Side-chain requirements of a minibinder against a bacterial DUF4440 protein

The site posed a problem of mixed chemistry: a helical binder had to cover methionines and aromatic rings, lie across a glycine-rich loop that offered mostly backbone, and accommodate both acidic and basic side chains. The target was a bacterial DUF4440 domain-containing protein, possibly a single domain of it, and the binder was a 91-residue minibinder.

Target sequence: MNDHPDLIDFEHRGWAALSSSPEQAKAFYSSILADDAQMLFPGEMRLVGKQEILEMMGGLPWQSFQISDVQQIALSDTGRVITYKVIAQRTGSDPYRALICSVYALRGGVWQLVVHQQTRA

Starting binder sequence: GFTMADLRELHRRILAGIEARGRGDDAPLLQALKDLILKAPLKEETKYMARFLSISVAFDEKISVEEIRRQFAELQPKAERDVREALAAAQ

Co-folded model of the target and the binder:
């Protein structure tokens, strides 16, 4: 079977997991994060390494999200960048709007998320 | 290991961070909350409260300083209790 992971699908599944429960979010990201991954969030919030990222997961889930304007950049046979716009809503808050950049690398035959950055729009 | 003095310092950093947020700078508060979540021996309920506050500060630009103070006032005694219990269990 000649399966390639749909990296855009990984982004959707990540937001869906963050909209479900801490356990589901941790399970999904544990399956795709590189050990040396980093996440960058508004307010200079930087998470470094898979363990730190997983430990910070499990806050208030998103009520809904919409992904649009998806683009993909092939850096090489082993490097991909996914960019998109997200609008996400938590109960009782104004919508969160951001531009997303996710960098994936093929390591040991497995595509892994290496960098995820959210820039508030 | 982690001590009650370490917790008091993190709480001082959180209070200073709330003041900085009042001046438009979220970074000190978010860093202090991250350190609390990652370093203090908290029960999961208390970690959830700290994550909730961190997410609110990072993603809800309109949350008031008063609401942040209220949430921290609720969080602080639970964190103190958790750390004291963890230290007692380690003896």
């Amino acid at each position: 079977m000649n399966d390639h992971p749909d990296l855009i699908d990984f982004e959707h599944r990540g937001w869906a997991a963050l909209s479900s429960s801490p356990e589901q979010a941790k399970a999904f990201y544990s399956s795709i994060l590189a050990d040396d991954a980093q996440m960058l969030f508004p307010g200079e919030m930087r998470l470094v390494g898979k363990q730190e990222i997983l430990e910070m997961m499990g806050g208030l889930p998103w009520q809904s999200f919409q992904i649009s304007d998806v683009q993909q950049i092939a850096l090489s046979d082993t490097g991909r960048v996914i960019t998109y716009k997200v609008i996400a809503q938590r109960t009782g808050s104004d919508p969160y709007r951001a531009l997303i950049c996710s960098v994936y690398a093929l390591r040991g035959g497995v595509w892994q998320l290496v960098v995820h950055q959210q820039t508030r729009a | 290991g982690f001590t009650m003095a370490d917790l008091r310092e993190l709480h001082r950093r959180i209070l200073a961070g709330i003041e900085a947020r009042g001046r438009g700078d979220d970074a000190p508060l978010l860093q202090a909350l991250k350190d609390l979540i990652l370093k203090a021996p908290l029960k999961e309920e208390t970690k959830y409260m700290a994550r909730f506050l961190s997410i609110s500060v990072a993603f809800d630009e309109k949350i008031s300083v008063e609401e942040i103070r209220r949430q921290f006032a609720e969080l602080q005694p639970k964190a103190e209790r958790d750390v004291r219990e963890a230290l007692a269990a380690a003896q």

All structures were computed, and the effect of each mutation was inferred from the predicted interface rather than measured. Each design was made from the incumbent, the best design up to that point, and compared with it. Mutated residues always belong to the binder, which began with its second and third helices and the following loop against the target.

(1) Tyr48→His altered a third-helix residue that lay against target Gly58 and Gly59. The change was predicted to be neutral for binding, and the incumbent was kept. Histidine retained only the Gly59 contact, and a backbone hydrogen bond from binder Phe59 to target Arg120 disappeared. Neither lost contact seemed essential.

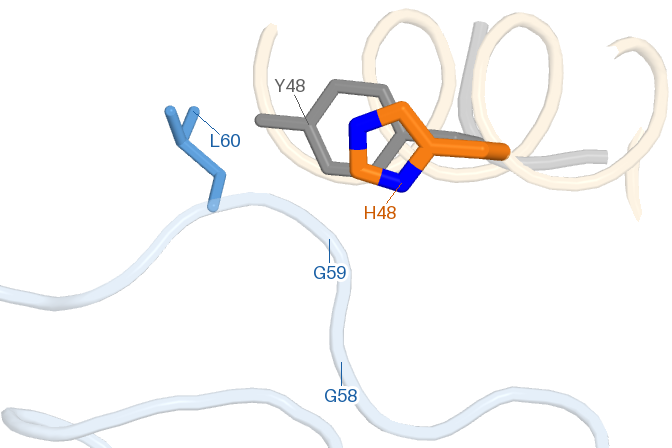
Tyr48→His beside target Gly58, Gly59 and Leu60, with the old side chain in gray, the new one in orange and target residues in blue. These views use one predicted model apiece and draw its polar contacts as dashes; the text goes by what most predictions agree on, which may be fewer bonds.

(2) Phe59→Glu replaced a ring at the end of the third helix that nestled among target Phe41, Trp62 and Tyr96 while its backbone bonded to Arg120. According to the model, it probably lowered affinity sharply, and it was discarded. Glutamate still touched target Trp62 and formed a salt bridge with Arg90, but lost the other contacts. An ion pair was apparently poor compensation for placing a carboxylate in an aromatic cluster.

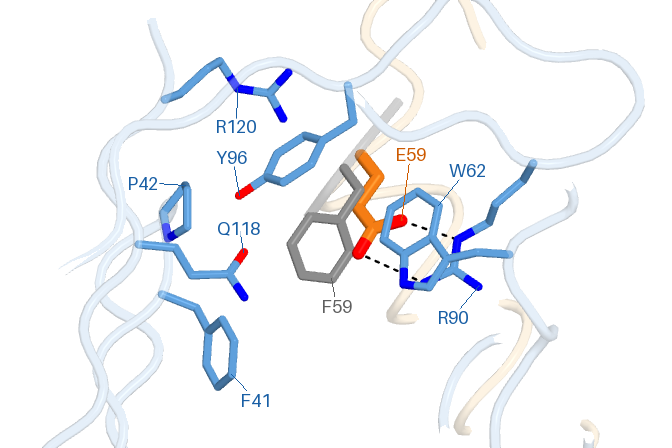
Phe59→Glu among target Phe41, Trp62, Arg90, Tyr96 and Arg120.

(3) Ile37→Asn, Tyr48→Gln, Arg51→Trp and Ile55→Asp were combined. On the target, Ile37 had touched Met56, Tyr48 the two glycines, and Ile55 Gly59 and Arg90; Arg51 had formed a salt bridge with Glu55 and hydrogen bonds to the backbone of Glu55 and Met57. The incumbent was predicted to remain by far the better binder. Asn37 still reached target Met56, Gln48 only grazed Gly58, and Asp55 paired with Arg90. Trp51 rested on target Met56 and the glycines without any of arginine's polar bonds, a plausible cost that could not be separated from the other mutations.

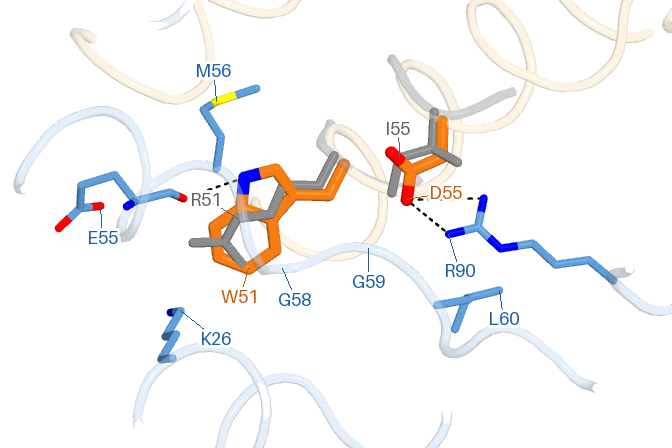
Arg51→Trp and Ile55→Asp near target Glu55, Met56, Gly58, Gly59 and Arg90.

(4) Phe59→Tyr added a hydroxyl to the ring that sat among target Phe41, Trp62 and Tyr96. Predicted binding moved downward, and the mutation was dropped. Tyrosine kept target Trp62 and Tyr96 but lost Phe41 and the backbone bond to Arg120. The loss was milder than with glutamate, suggesting that a ring helped but that the cluster accommodated a polar tip poorly.

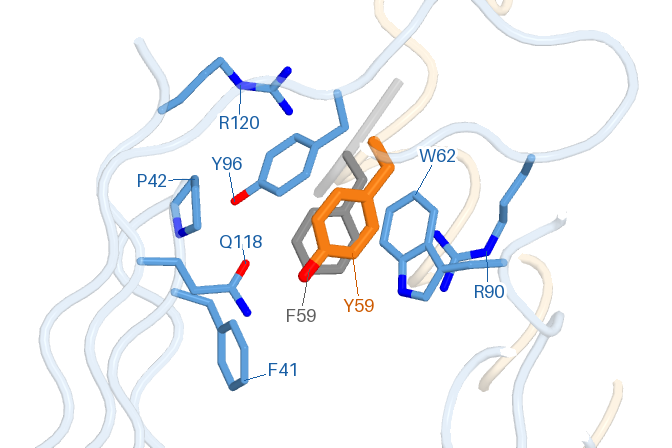
Phe59→Tyr among target Phe41, Trp62, Tyr96 and Arg120.

(5) Ala5→Glu, Asp26→Ser, Lys39→Arg and Ser54→Phe were made together. Ala5 and Lys39 had no stable target contact, Asp26 brushed target Gly43, and Ser54 brushed Met45 and Met56. The set was a likely setback for predicted binding and was not retained. Phe54 settled against both target methionines, ordinarily good partners for a ring, while the other new residues stayed clear of the target. The contacts did not explain the decline.

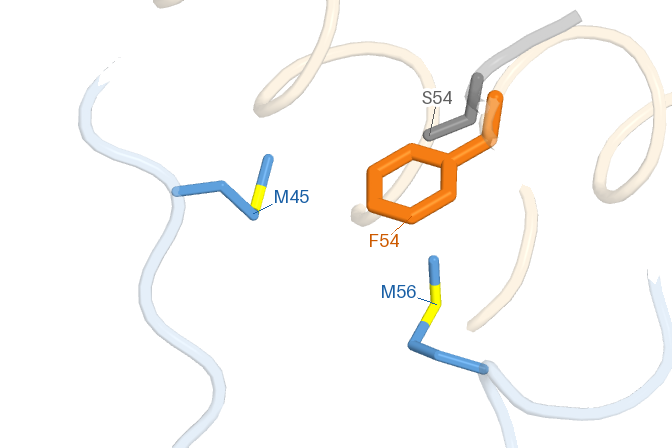
Ser54→Phe beside target Met45 and Met56.

(6) Arg51→Gln removed the charge from a residue that bonded to target Glu55 and the Met57 backbone but also lay near the like-charged Lys26. It weakened modelled binding, so arginine stayed. Glutamine kept the bond to the target Glu55 backbone and a contact with Gly58, but lost the salt bridge and the Met57 bond. Arginine's reach and multiple hydrogen-bond donors evidently outweighed any repulsion from target Lys26.

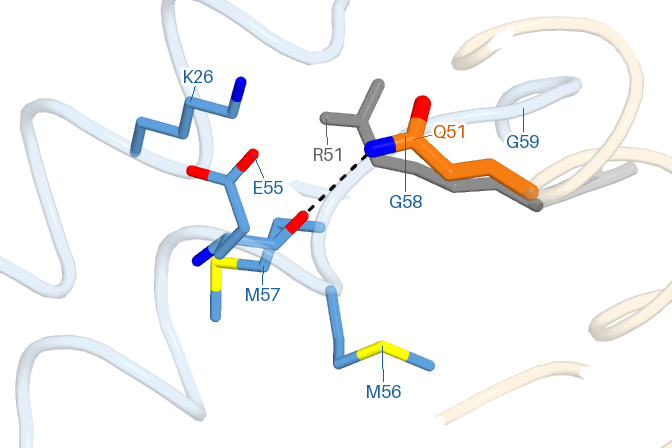
Arg51→Gln near target Lys26, Glu55, Met57 and Gly58.

(7) Ala27→His, Ile37→Val, Lys47→Tyr and Phe59→Trp altered residues that had met target Glu44, Met56, Glu55 and the aromatic cluster, respectively. These changes were predicted to hurt binding severely and were rejected. The model found no reliable placement for the binder, so new contacts could not be read. Crowding by tryptophan or loss of the Lys47 salt bridge might have contributed, but neither was isolated.

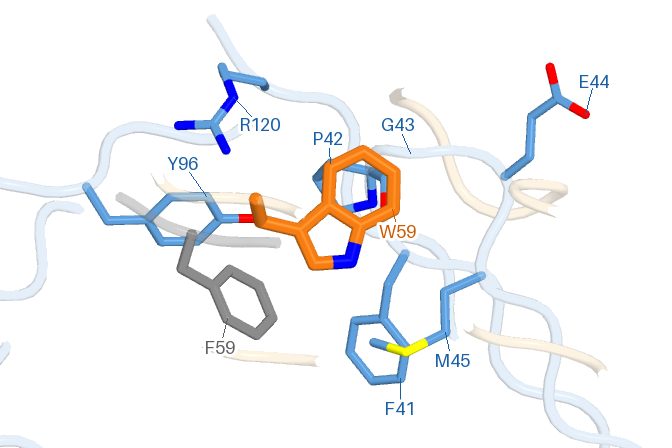
Phe59→Trp, with the variant laid onto the earlier design's pose, near target Phe41, Pro42, Tyr96 and Arg120.

(8) Ile37→Tyr, Ile55→Gln, Phe59→Tyr and Glu61→Tyr were combined. On the target, the isoleucines had touched Met56, Gly59 and Arg90, Phe59 had occupied the aromatic cluster, and Glu61 had paired with Arg120. By the model's account, affinity probably fell steeply, and the incumbent stood. The binding mode was again too uncertain to interpret. Tyr59 alone had been less damaging, so the other mutations, including removal of the Glu61 charge, presumably added to the loss.

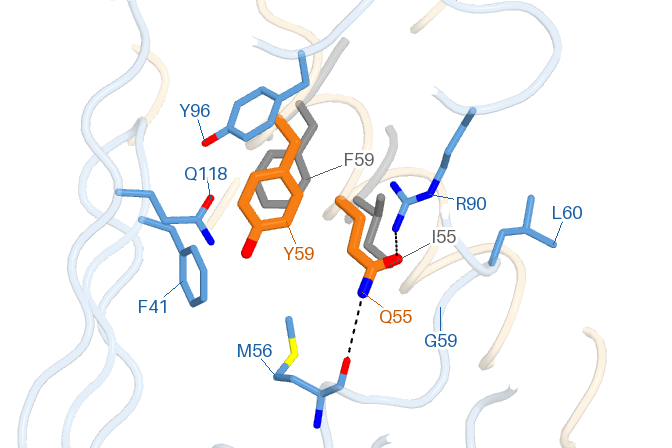
Phe59→Tyr and Ile55→Gln near target Phe41, Gly59, Leu60, Arg90 and Tyr96.

(9) Ala58→Leu enlarged a third-helix residue whose only contact was a backbone hydrogen bond to target Arg120. The incumbent was predicted to be outperformed as a binder, and this design replaced it. Leucine kept that bond and reached target Phe41 and Pro42, although the neighboring Phe59 lost its own backbone bond to Arg120. Covering nonpolar surface beyond the reach of a methyl group was the likely source of the gain.

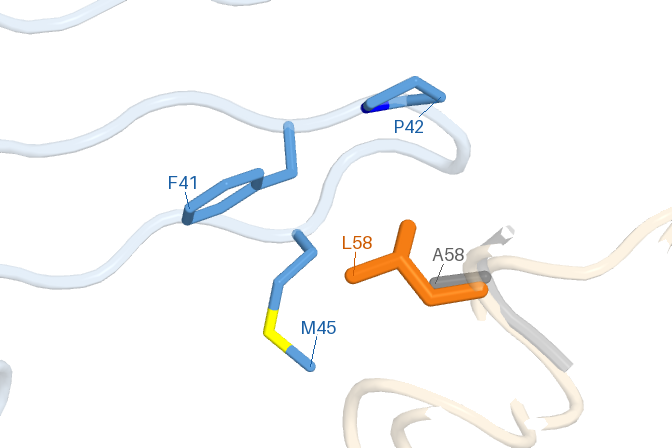
Ala58→Leu beside target Phe41, Pro42 and Met45.

(10) Ile55→Gly deleted a side chain that, in the new incumbent, touched target Gly59. The direction of predicted binding was upward, and the mutation was carried forward with Leu58. Glycine merely grazed target Arg90, so added contact did not account for the result. Removing a branched side chain may have let the helix sit more comfortably against the target loop, despite glycine's usual cost to helix stability.

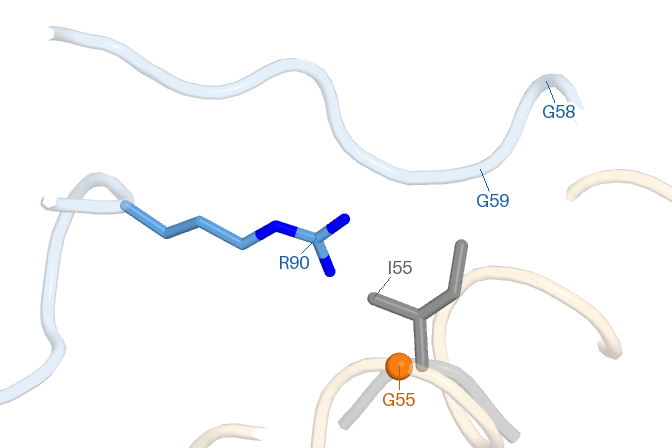
Ile55→Gly near target Gly58, Gly59 and Arg90.

(11) Asp26→Ser, Leu38→Val, Ser54→Phe and Leu58→Ile were made together. On the target, Asp26 had brushed Gly43 and Ser54 the two methionines, Leu38 had rested on Glu52, Glu55 and Met56, and Leu58 on Phe41 and Pro42. For predicted binding the set was likely a wash, and the incumbent was kept. Ile58 reproduced leucine's contacts and Phe54 engaged the methionines, whereas Val38 scarcely reached its partners and Ser26 had none. Gains and losses may have cancelled.

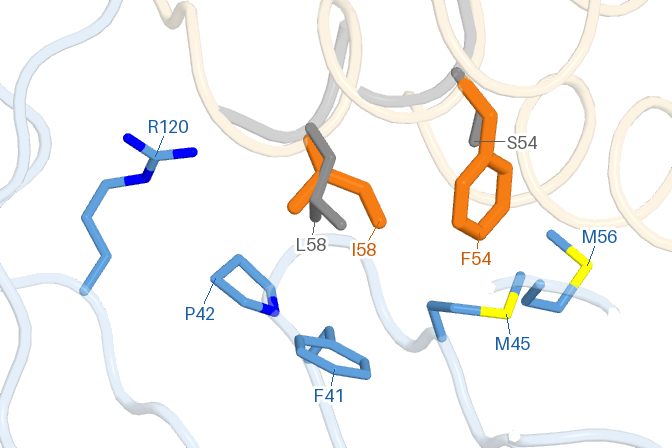
Leu58→Ile and Ser54→Phe near target Phe41, Pro42, Met45, Met56 and Arg120.

(12) Arg8→Glu reversed a charge on the first helix, at a position without stable target contact. It left predicted binding essentially unchanged and was not adopted. Glutamate likewise made no contact, and the position was probably too remote for its charge to matter.

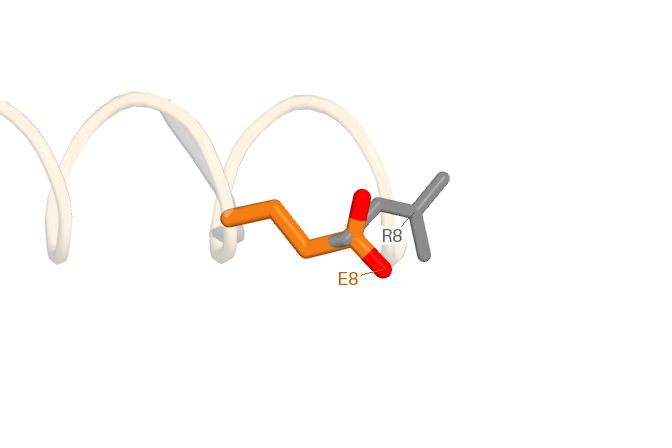
Arg8→Glu, with no target residue close enough to be drawn.

(13) Leu30→Trp enlarged a second-helix residue that lay on target Gly43 and Met45. The change was predicted to hurt binding and was discarded. Tryptophan left target Gly43 and spread over Met45, Arg46 and Leu47, while binder Ala27 lost target Glu44 and binder Lys34 lost target Met45. The bulky ring appeared to gain its contacts at its neighbors' expense.

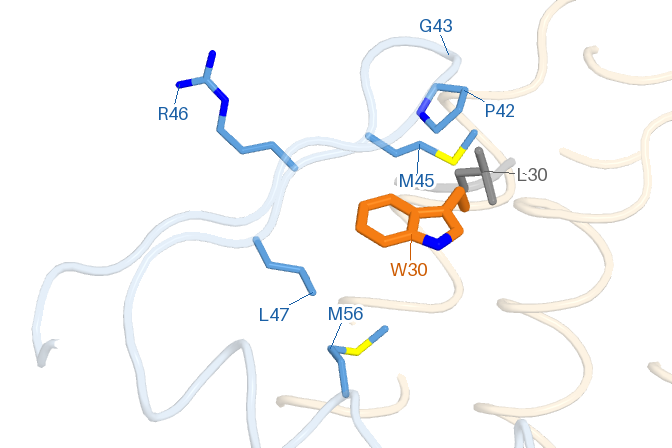
Leu30→Trp near target Gly43, Met45, Arg46 and Leu47.

(14) Phe52→Tyr modified a third-helix ring in contact with target Leu60. In the model it probably did not alter affinity, and the incumbent remained. Tyrosine kept that contact, and the backbone of binder Gly55 gained a hydrogen bond to target Arg90. Unlike position 59, this position seemed to have room for a hydroxyl.

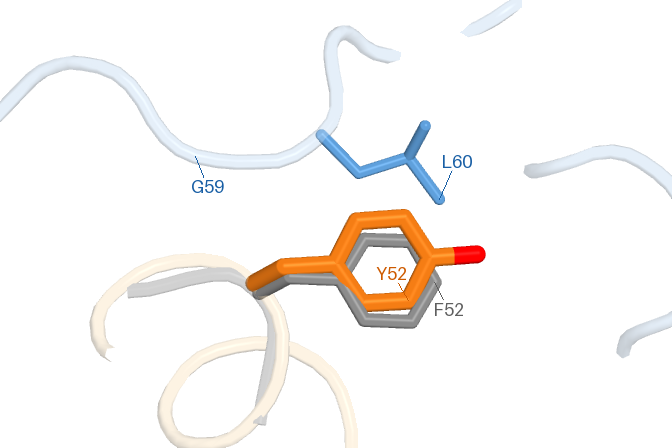
Phe52→Tyr beside target Gly59 and Leu60.

(15) Leu30→Ile, Ile37→Met, Glu44→Asn and Phe52→Tyr were combined. On the target, Leu30 had touched Gly43 and Met45, Ile37 Met56 and Phe52 Leu60, while binder Glu44 had grazed target Lys26. The incumbent was expected to remain much the stronger binder. Asn44 made no contact and the other three kept their partners, but binder Arg51 lost its salt bridge to target Glu55, Leu58 lost target Phe41, and Lys34 lost target Met56. Since Tyr52 alone had been neutral, the other mutations probably shifted the helices on the site.

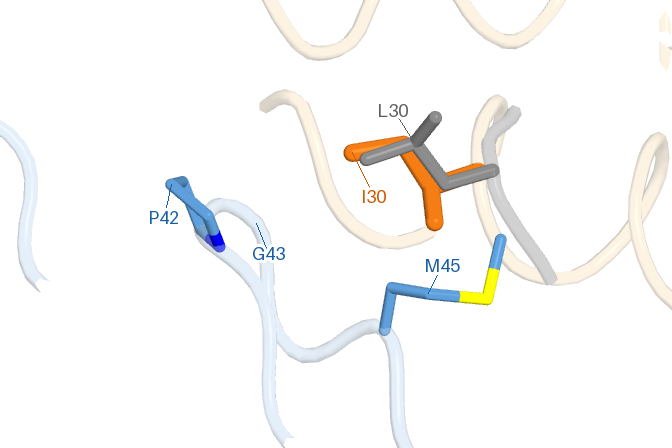
Leu30→Ile near target Pro42, Gly43 and Met45.

(16) Arg23→Gln, Ala27→Ser, Gly55→Trp and Phe59→Asn were introduced together. Arg23 had no stable contact, Ala27 touched target Glu44, Gly55 grazed target Arg90, and Phe59 met both Arg90 and the aromatic cluster. The predicted effect on binding was downward, and the set was dropped. Ser27 bonded to target Glu44, and Trp55 reached target Phe41, Met56 and Leu60. Asn59 bonded to target Arg90 but lost Phe41, and the salt bridge from binder Arg51 broke. The added contacts apparently failed to offset these losses, though no single mutation could be blamed.

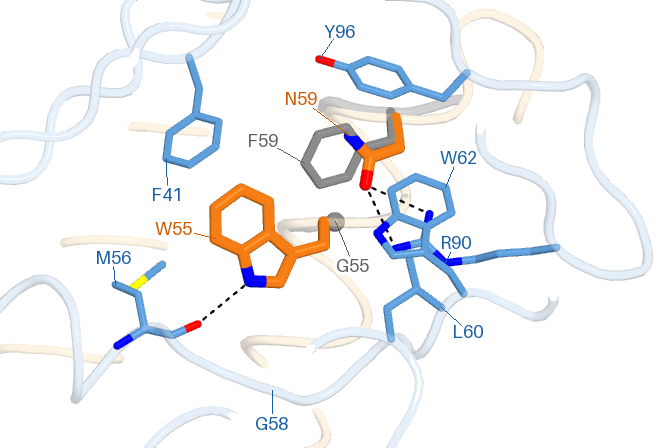
Phe59→Asn and Gly55→Trp near target Phe41, Met56, Leu60, Trp62, Arg90 and Tyr96.

(17) Leu30→Asn, Lys47→His, Arg51→Gln and Leu58→Trp were combined. Leu30 had covered target Gly43 and Met45, both basic residues had paired with target Glu55, and Leu58 had covered target Phe41 and Pro42. The design was likely a major setback for predicted binding and was rejected. Asn30 bonded to the target Gly43 backbone, and Trp58 exchanged target Pro42 for the two methionines. His47 and Gln51 hydrogen-bonded to target Glu55, but both salt bridges were gone, plausibly deepening the loss seen with Gln51 alone.

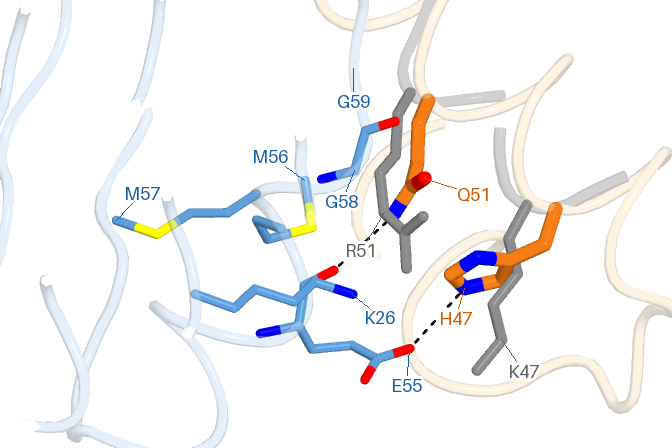
Arg51→Gln and Lys47→His near target Lys26, Glu55, Met57 and Gly58.

(18) Tyr48→Asn, Phe52→Asn, Ser54→Phe and Ser56→Asp were made together on the third helix. Tyr48 had rested on target Gly58 and Gly59 and Phe52 on Leu60, while Ser54 had brushed the target methionines and Ser56 Arg90. The set strengthened predicted binding and became the incumbent. Asn48 only skimmed the target glycines, but Asn52 touched Gly59 and hydrogen-bonded to the Leu60 backbone. Phe54 lay on target Met45 and Met56, and Asp56 formed a salt bridge with Arg90. Each new pairing was chemically sensible, but none could be credited individually, and Phe54 had also appeared in one worse and one neutral design.

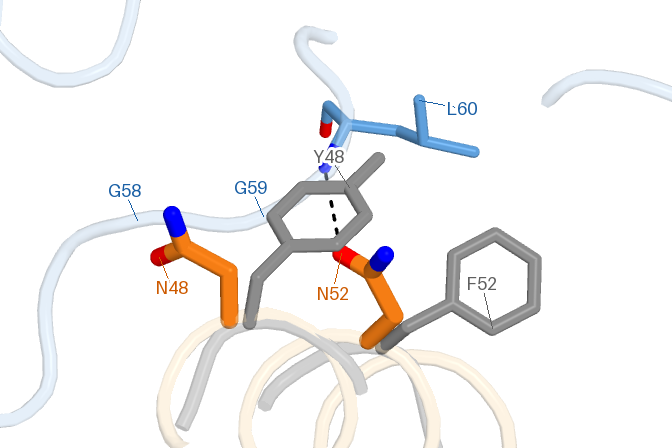
Phe52→Asn and Tyr48→Asn beside target Gly58, Gly59 and Leu60.

Design 18 was the best overall, carrying Tyr48→Asn, Phe52→Asn, Ser54→Phe, Ile55→Gly, Ser56→Asp and Ala58→Leu. Its interface was modelled with confidence, and it was predicted to bind far better than the starting design.

Final binder sequence: GFTMADLRELHRRILAGIEARGRGDDAPLLQALKDLILKAPLKEETKNMARNLFGDVLFDEKISVEEIRRQFAELQPKAERDVREALAAAQ

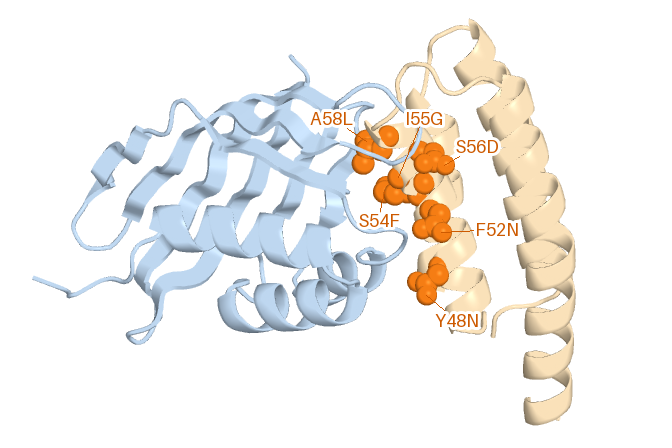
The whole final complex, with the target in pale blue, the binder in pale orange and side chains that differ from the start as orange spheres.

The predictions favored a nonpolar core with well-fitted side chains: phenylalanine at binder position 59 among target Phe41, Trp62 and Tyr96, and leucine, or perhaps isoleucine, at 58 over target Phe41 and Pro42. Binder Leu30, Ile37, Leu38 and Phe54 covered the target's methionine patch, though the evidence for each was less direct. Along the target's glycine-rich loop, the favored design had glycine at 55 and, as part of a group of mutations, asparagines at 48 and 52.

Around this core, the predictions favored complementary charges, most clearly binder Arg51 against target Glu55 and the nearby backbone. The final model also paired binder Lys34, Glu44, Lys47, Asp56, Glu61 and Lys62 with target Glu52, Lys26, Glu55, Arg90, Arg120 and Asp94, respectively, although none of these pairs was tested alone. The changes to avoid, by these predictions, were a charge or hydroxyl at 59, a bulky ring at 30, and removal of the positive charge facing target Glu55.